A tryptophan on one of the target's helices marks the site considered here, with a second tryptophan and a loop bearing charged residues nearby. The target was an HNH nuclease domain-containing protein from a marine sediment metagenome, and the binder was a nanobody. All structures and outcomes were computational predictions, evaluated where the two proteins meet, and none was measured.

Target sequence: MLSLNSLSLDYMWENVSRGDPDECWEWLGERHKSGHGRLKAVNHAGKEIYLSAHRVIWGLVNGREGIKRKTLHHECENPPCCNLRHLQPMTKAAHVDLHRPKEGDNE

Starting nanobody, numbered sequentially rather than by an antibody scheme: QVQLQESGGGLVQAGGSLRLSCAASGSSEIIIYVGWYRQAPGKQRELLASILGETAISYADSVKDRFTISRDNAKNTVYLQINSLKPEDTAVYYCNSLMRDSNGRYYSYWGQGTQVTVSS

In silico complex, binder last:
């Protein structure tokens, strides 16, 4: 079990399967029942928390401000994918509208 | 628009070394990922080494301990040092970069490739 201070891009990257740039790059660790990659960590107070793998990777690369209060949408519709190319921040309102026209079966 | 150019390939004796370069030019886009790949005749392209961000490096088992990826941001260049070369390392070597524009959109670019030939 990792502390939050031990989360690093090195650790996260070691746990992502990678191949061709256009392919999904899947989280190799634990998955949430939704299929999203997750990991357990310990906060500074010693409490166990769960984190979304794709959100952690995005935040370590891009900073967390761009996804604060936003959904990080999988364009590939594959929940364990951590290929940044397949991830797009969107507001919850925009995510709901995406459901209406064409992609309502995979969020 | 980003242009990627590989260089540093050539003919080398088994046991030798080369330093491959992947230079990105002409871009305000931020380099997020660079991967080095190779493709030998009749084989599928394989990922050899990658760097995500500044420091997250990964190697394929087939080349770990012989290949080293590094990044020089001042020159906007990523290197692949390839040591202890074997005839089975003969291939065209490619770099691929995932870059991000100011709007947060990602783009993937391939270089044209550089030939590495290892004589026995």

## Variant 1: positions 50 and 106

Changing serine 50 to lysine and tyrosine 106 to glycine was predicted to be strongly deleterious. The CDR2 serine had hydrogen-bonded to target Trp13, while the CDR3 tyrosine had rested against target Trp58 and Leu84 and hydrogen-bonded to Asn62. No reliable complex emerged, and either loss could have been responsible.

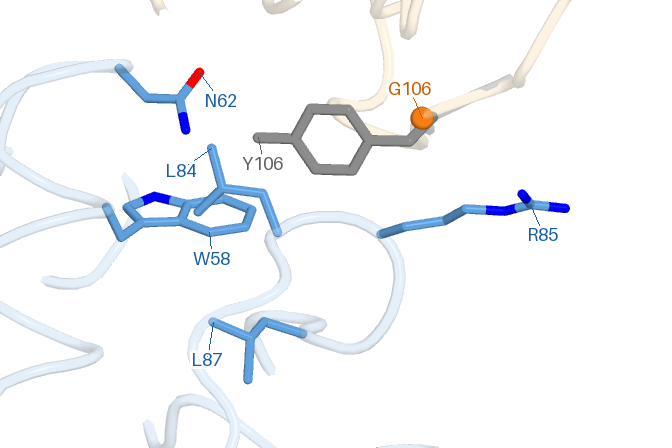
Tyrosine 106 (gray) to glycine (orange), overlaid on the earlier pose, near target Trp58, Asn62 and Leu84 (blue). Dashes in these pictures mark polar contacts in a single prediction; the text counts only contacts that most of the models share.

## Variant 2: positions 52 and 100

Leucine 52 to tyrosine, with arginine 100 to serine, was expected to hurt badly. The CDR2 leucine had nestled against target Leu9, Trp13 and Val61, and the CDR3 arginine had hydrogen-bonded to target Asn62. Tyrosine may have crowded that hydrophobic patch, although the binder's placement was too uncertain to tell.

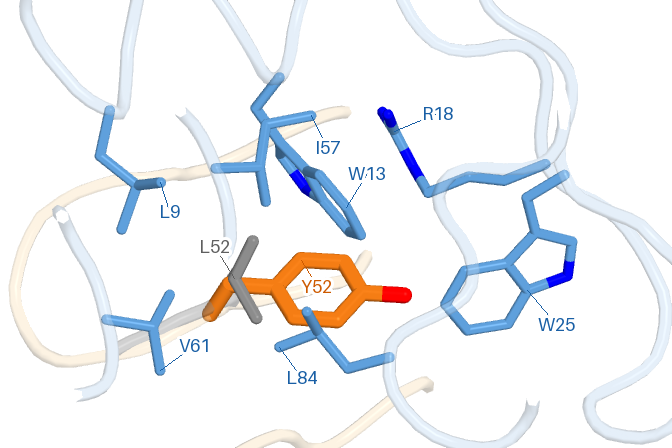
Leucine 52 to tyrosine, overlaid on the earlier pose, near target Leu9, Trp13 and Val61.

## Variant 3: positions 32 and 33

In CDR1, isoleucine 32 to valine and tyrosine 33 to phenylalanine were together predicted to be beneficial. The valine still met target Val61, and the ring still met target Trp13 and Trp25. Binder Leu98 also reached Trp25, suggesting that the trimmed side chains allowed a closer fit. Both changes were carried forward.

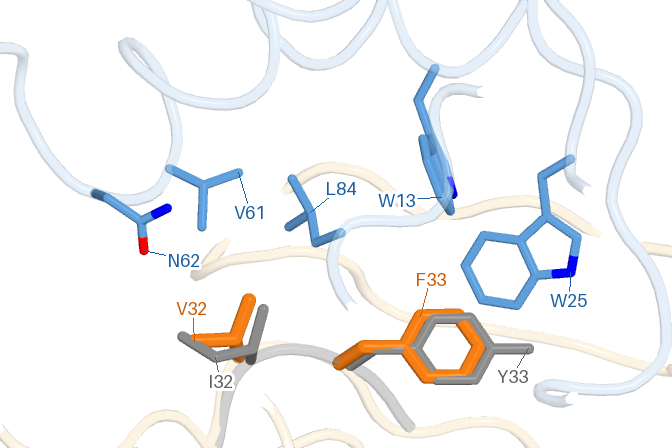
Isoleucine 32 to valine and tyrosine 33 to phenylalanine, with target Trp13, Trp25 and Val61.

## Variant 4: positions 28 and 108

Serine 28 to aspartate, with serine 108 to alanine, was expected to hurt. Position 28 in CDR1 made no lasting contact either way, and position 108 in CDR3 stayed against target Arg85. The contacts did not explain the decline.

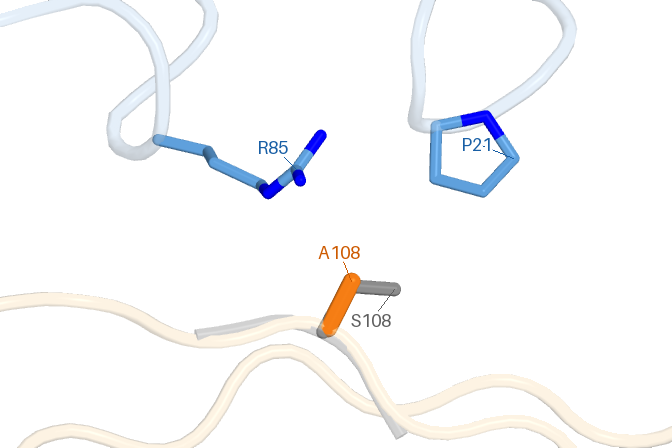
Serine 108 to alanine, with target Pro21 and Arg85.

## Variant 5: positions 29 and 33

Changing glutamate 29 to phenylalanine and phenylalanine 33 to tyrosine was predicted to be neutral. CDR1 position 29 remained off the interface, and either ring at 33 lay against target Trp13 and Trp25. Neither change was retained.

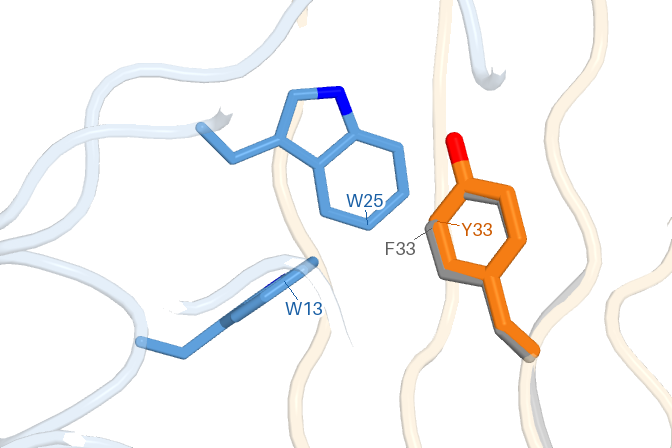
Phenylalanine 33 to tyrosine, with target Trp13 and Trp25.

## Variant 6: position 32

Valine 32 to tyrosine was expected to hurt greatly. Both residues touched target Val61, so the contacts offered no explanation, though the ring may have been too bulky.

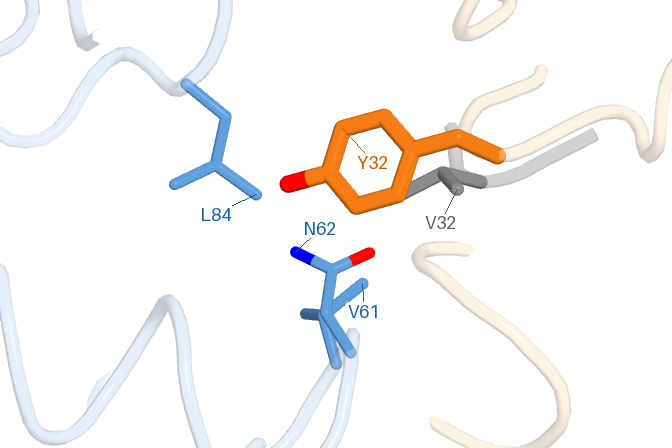
Valine 32 to tyrosine, with target Val61, Asn62 and Leu84.

## Variant 7: position 96

Asparagine 96 to serine, at the base of CDR3, was expected to help. Both residues lay against target Pro21, but binder Phe33, Leu98 and Ser108 now reached it too, while a few other contacts lapsed, including that of binder Tyr37 with the proline. The shorter side chain probably let Pro21 settle differently, and it was kept.

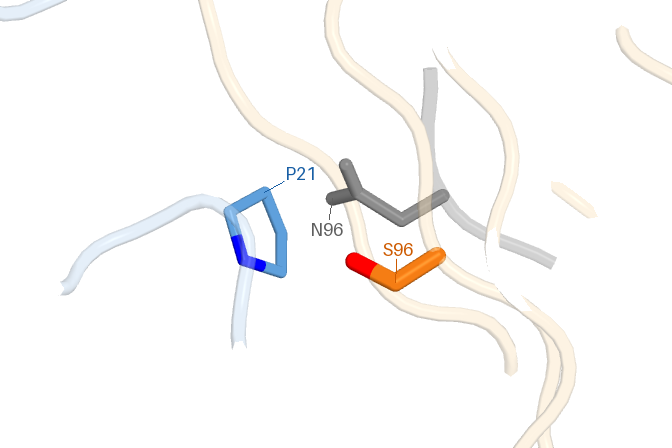
Asparagine 96 to serine, with target Pro21.

## Variant 8: positions 104 and 106

Glycine 104 to tryptophan and tyrosine 106 to valine, both in CDR3, were jointly predicted to be beneficial. Where glycine had made no stable contact, tryptophan spread across target Trp58, Gly66 and Pro89. Valine lost the hydrogen bond to target Asn62 but still covered Trp58, Leu84 and Arg85. The added nonpolar surface plausibly outweighed that loss, and this became the best design so far.

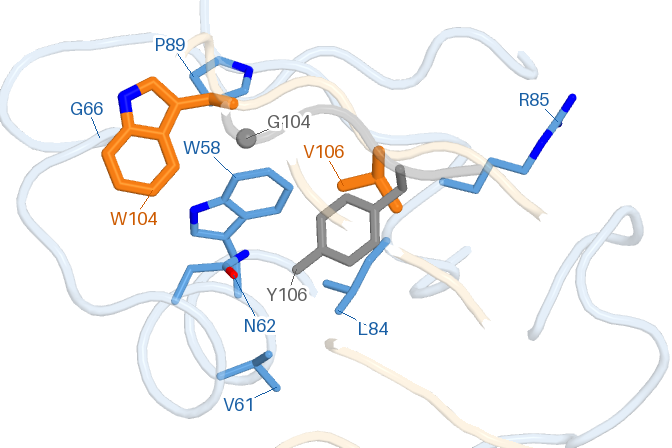
Glycine 104 to tryptophan and tyrosine 106 to valine, with target Trp58, Leu84, Arg85 and Pro89.

## Variant 9: positions 50 and 108

Serine 50 to phenylalanine, with serine 108 to arginine, was predicted to be severely deleterious. The serines had hydrogen-bonded to the target, the first to Trp13 and the second, by now, to Asp22 and Arg85. No dependable pose was found, perhaps because of bulk at 50 or a positive charge beside Arg85.

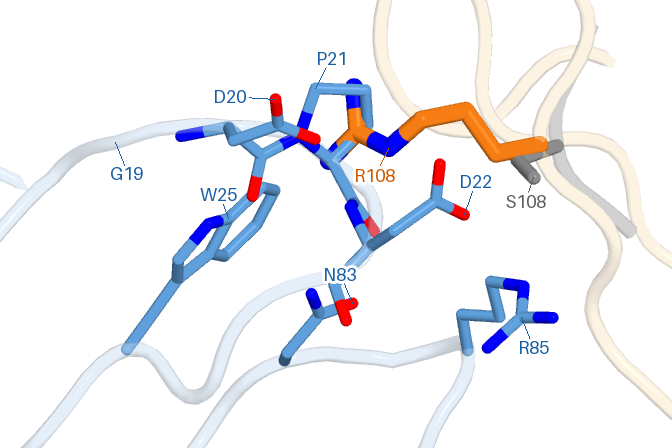
Serine 108 to arginine, overlaid on the earlier pose, near target Asp22 and Arg85.

## Variant 10: positions 50 and 98

Changing serine 50 to aspartate and leucine 98 to asparagine was expected to do great harm. The CDR3 leucine had sat among target Pro21, Trp25 and Arg85, largely nonpolar surroundings ill suited to an amide. Aspartate put a charge where serine had bonded to target Trp13. Either might explain why the binder could not be placed reliably.

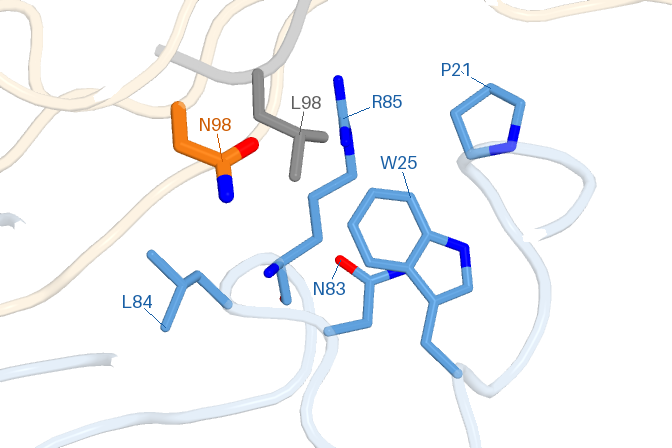
Leucine 98 to asparagine, with target Pro21, Trp25 and Arg85.

## Variant 11: positions 33 and 106

Phenylalanine 33 to tyrosine and valine 106 to tyrosine were together predicted to be deleterious. Binder Tyr33 added contact with target Pro21, and binder Tyr106 regained the hydrogen bond to target Asn62. However, binder Val32 left target Val61 and Leu84, suggesting that the new bond did not repay the disturbed packing.

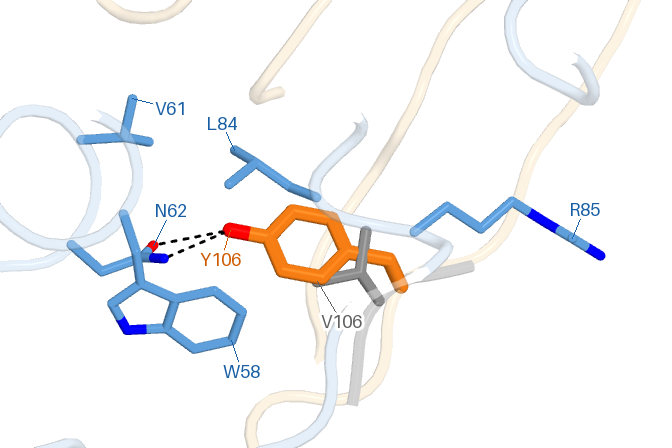
Valine 106 to tyrosine, with target Trp58, Asn62 and Leu84.

## Variant 12: positions 52 and 56

In CDR2, leucine 52 to lysine with alanine 56 to serine was expected to hurt severely. Both original residues had lain against target Leu9 and Trp13. The model gave no trustworthy arrangement, consistent with the cost of burying charged or polar groups on a hydrophobic face.

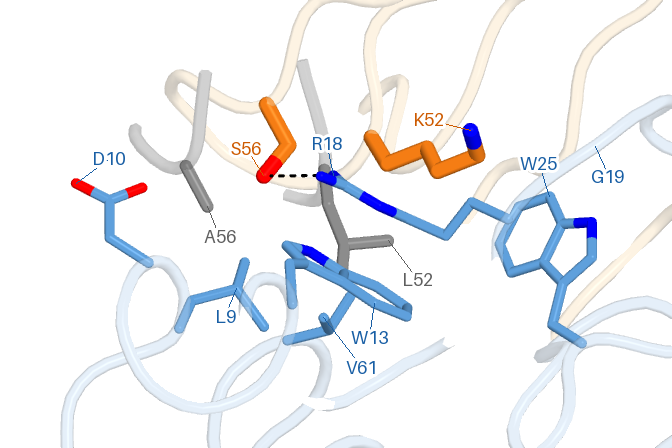
Leucine 52 to lysine and alanine 56 to serine, with target Leu9, Trp13 and Val61.

## Variant 13: position 98

Leucine 98 to arginine was, on its own, predicted to be strongly deleterious. The leucine's fit against target Pro21, Trp25 and Arg85 gave way to an unresolved pose. A long, positive side chain probably suited neither the nonpolar rings nor the neighboring arginine.

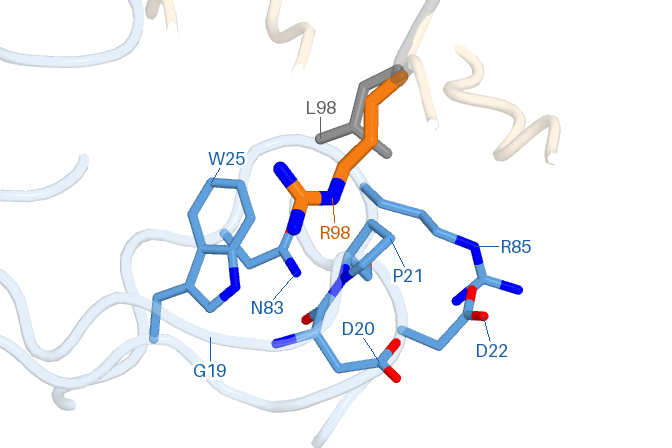
Leucine 98 to arginine, overlaid on the earlier pose, near target Pro21, Trp25 and Arg85.

## Variant 14: position 100

Arginine 100 to glutamine was expected to make little difference. Glutamine only grazed target Trp58 and Asn62, losing the hydrogen bond to the latter, while the backbone of binder Asn103 gained one to target Gln88. The arginine thus appeared replaceable, though it stayed.

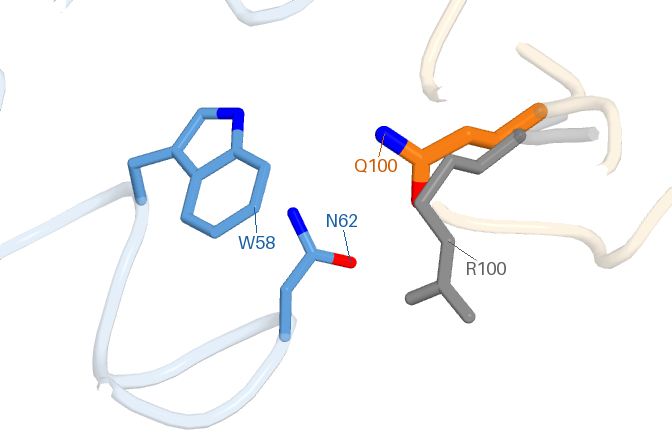
Arginine 100 to glutamine, with target Trp58 and Asn62.

## Variant 15: positions 53 and 106

Glycine 53 to tyrosine, with valine 106 to tryptophan, was predicted to be highly deleterious. In CDR2, where glycine had only skimmed the surface, tyrosine met target Val61 and hydrogen-bonded to Asn62. The tryptophan kept valine's partners and added hydrogen bonds to target Leu84 and Arg85. Yet binder Ser50 lost its bond to target Trp13, suggesting that the added bulk had shifted the nanobody.

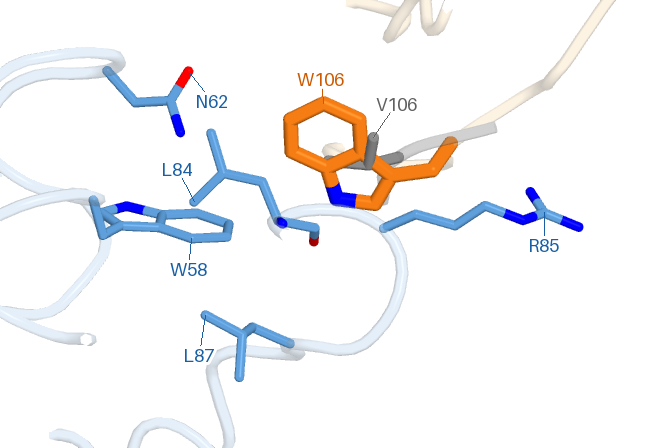
Valine 106 to tryptophan, with target Trp58, Leu84 and Arg85.

## Variant 16: position 57

Isoleucine 57 to phenylalanine was predicted to be neutral. Either CDR2 side chain merely brushed target Asp10 and Trp13, so the ring probably had little to offer. It was not adopted.

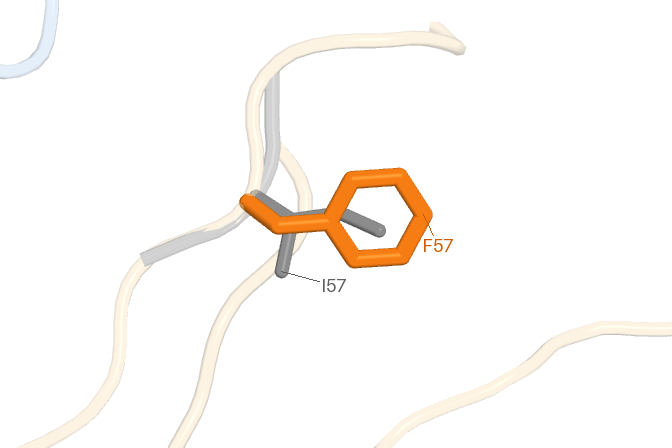
Isoleucine 57 to phenylalanine, with no target residue near enough to draw.

## Variant 17: positions 56 and 58

Alanine 56 to leucine and serine 58 to phenylalanine, both in CDR2, were expected to hurt greatly. Leucine kept alanine's contacts with target Leu9, Asp10 and Trp13, while phenylalanine touched target Arg18 without serine's hydrogen bond. Binder Ser50 also lost its bond to Trp13, as though larger residues held the loop away.

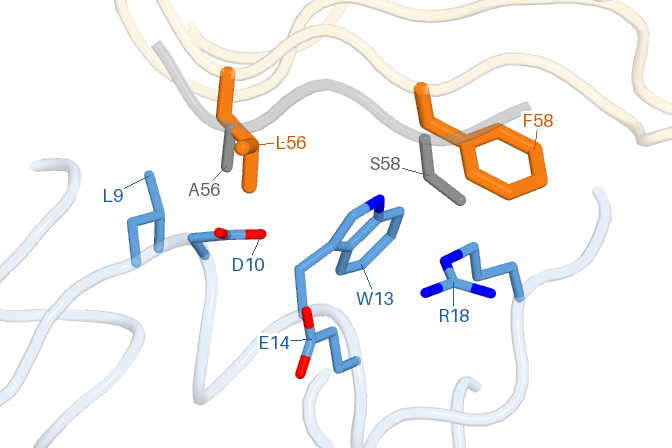
Alanine 56 to leucine and serine 58 to phenylalanine, with target Leu9, Trp13 and Arg18.

## Variant 18: position 32

Valine 32 to tyrosine, now in the background carrying Ser96, Trp104 and Val106, was predicted to be strongly deleterious. The tyrosine retained target Val61 and Leu84 and hydrogen-bonded to Asn62. Meanwhile, binder Arg100 lost Asn62 and binder Leu52 lost Val61, so the ring apparently displaced its neighbors.

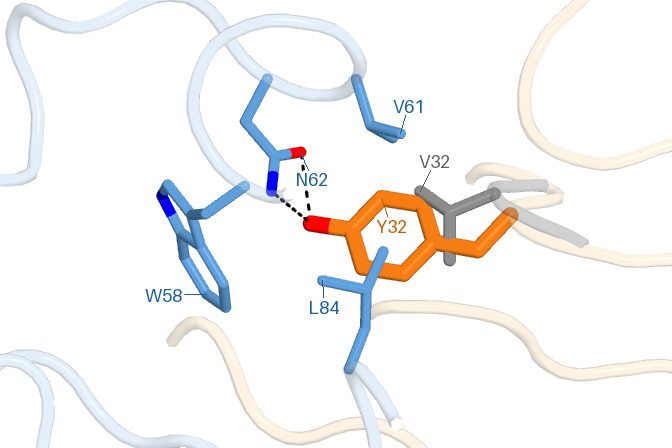
Valine 32 to tyrosine, with target Val61, Asn62 and Leu84.

## What the target favors

Variant 8 was the best design overall, combining Val32, Phe33, Ser96, Trp104 and Val106. Its interface was modelled with confidence and predicted to be far better than the starting one.

Final sequence: QVQLQESGGGLVQAGGSLRLSCAASGSSEIIVFVGWYRQAPGKQRELLASILGETAISYADSVKDRFTISRDNAKNTVYLQINSLKPEDTAVYYCSSLMRDSNWRVYSYWGQGTQVTVSS

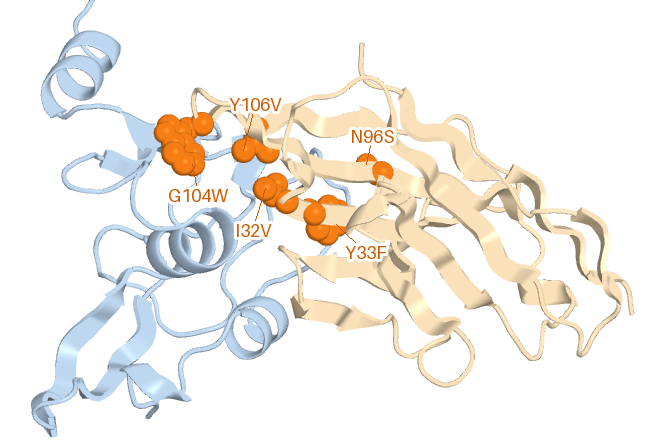
The final complex, with the target pale blue, the binder pale orange and side chains that differ from the start as orange spheres.

The predictions favored a close-fitting hydrophobic center on the binder: a compact aliphatic residue at 32 against target Val61, an aromatic ring at 33 against target Trp13 and Trp25, and leucines at 52 and 98 on those same nonpolar surfaces. Binder Trp104 and Val106, favored as a pair, covered the region around target Trp58.

Around this center, the favored design had small residues at 56 and 96, and serines at 50, 58 and 108 that hydrogen-bonded to target Trp13, Arg18, and Asp22 with Arg85, respectively. Framework residues Tyr37, Arg45 and Trp110 held the target loop from Gly19 to Asp22, including a salt bridge to Asp20, but were never varied. Binder positions 57 and 100 tolerated the single changes tried.

The clearest things to avoid were tyrosine at 32 and arginine at 98. Paired changes also argued, less directly, against replacing binder Ser50 or Leu52 and against crowding CDR2. New hydrogen bonds to target Asn62 did not rescue designs that disturbed the surrounding fit.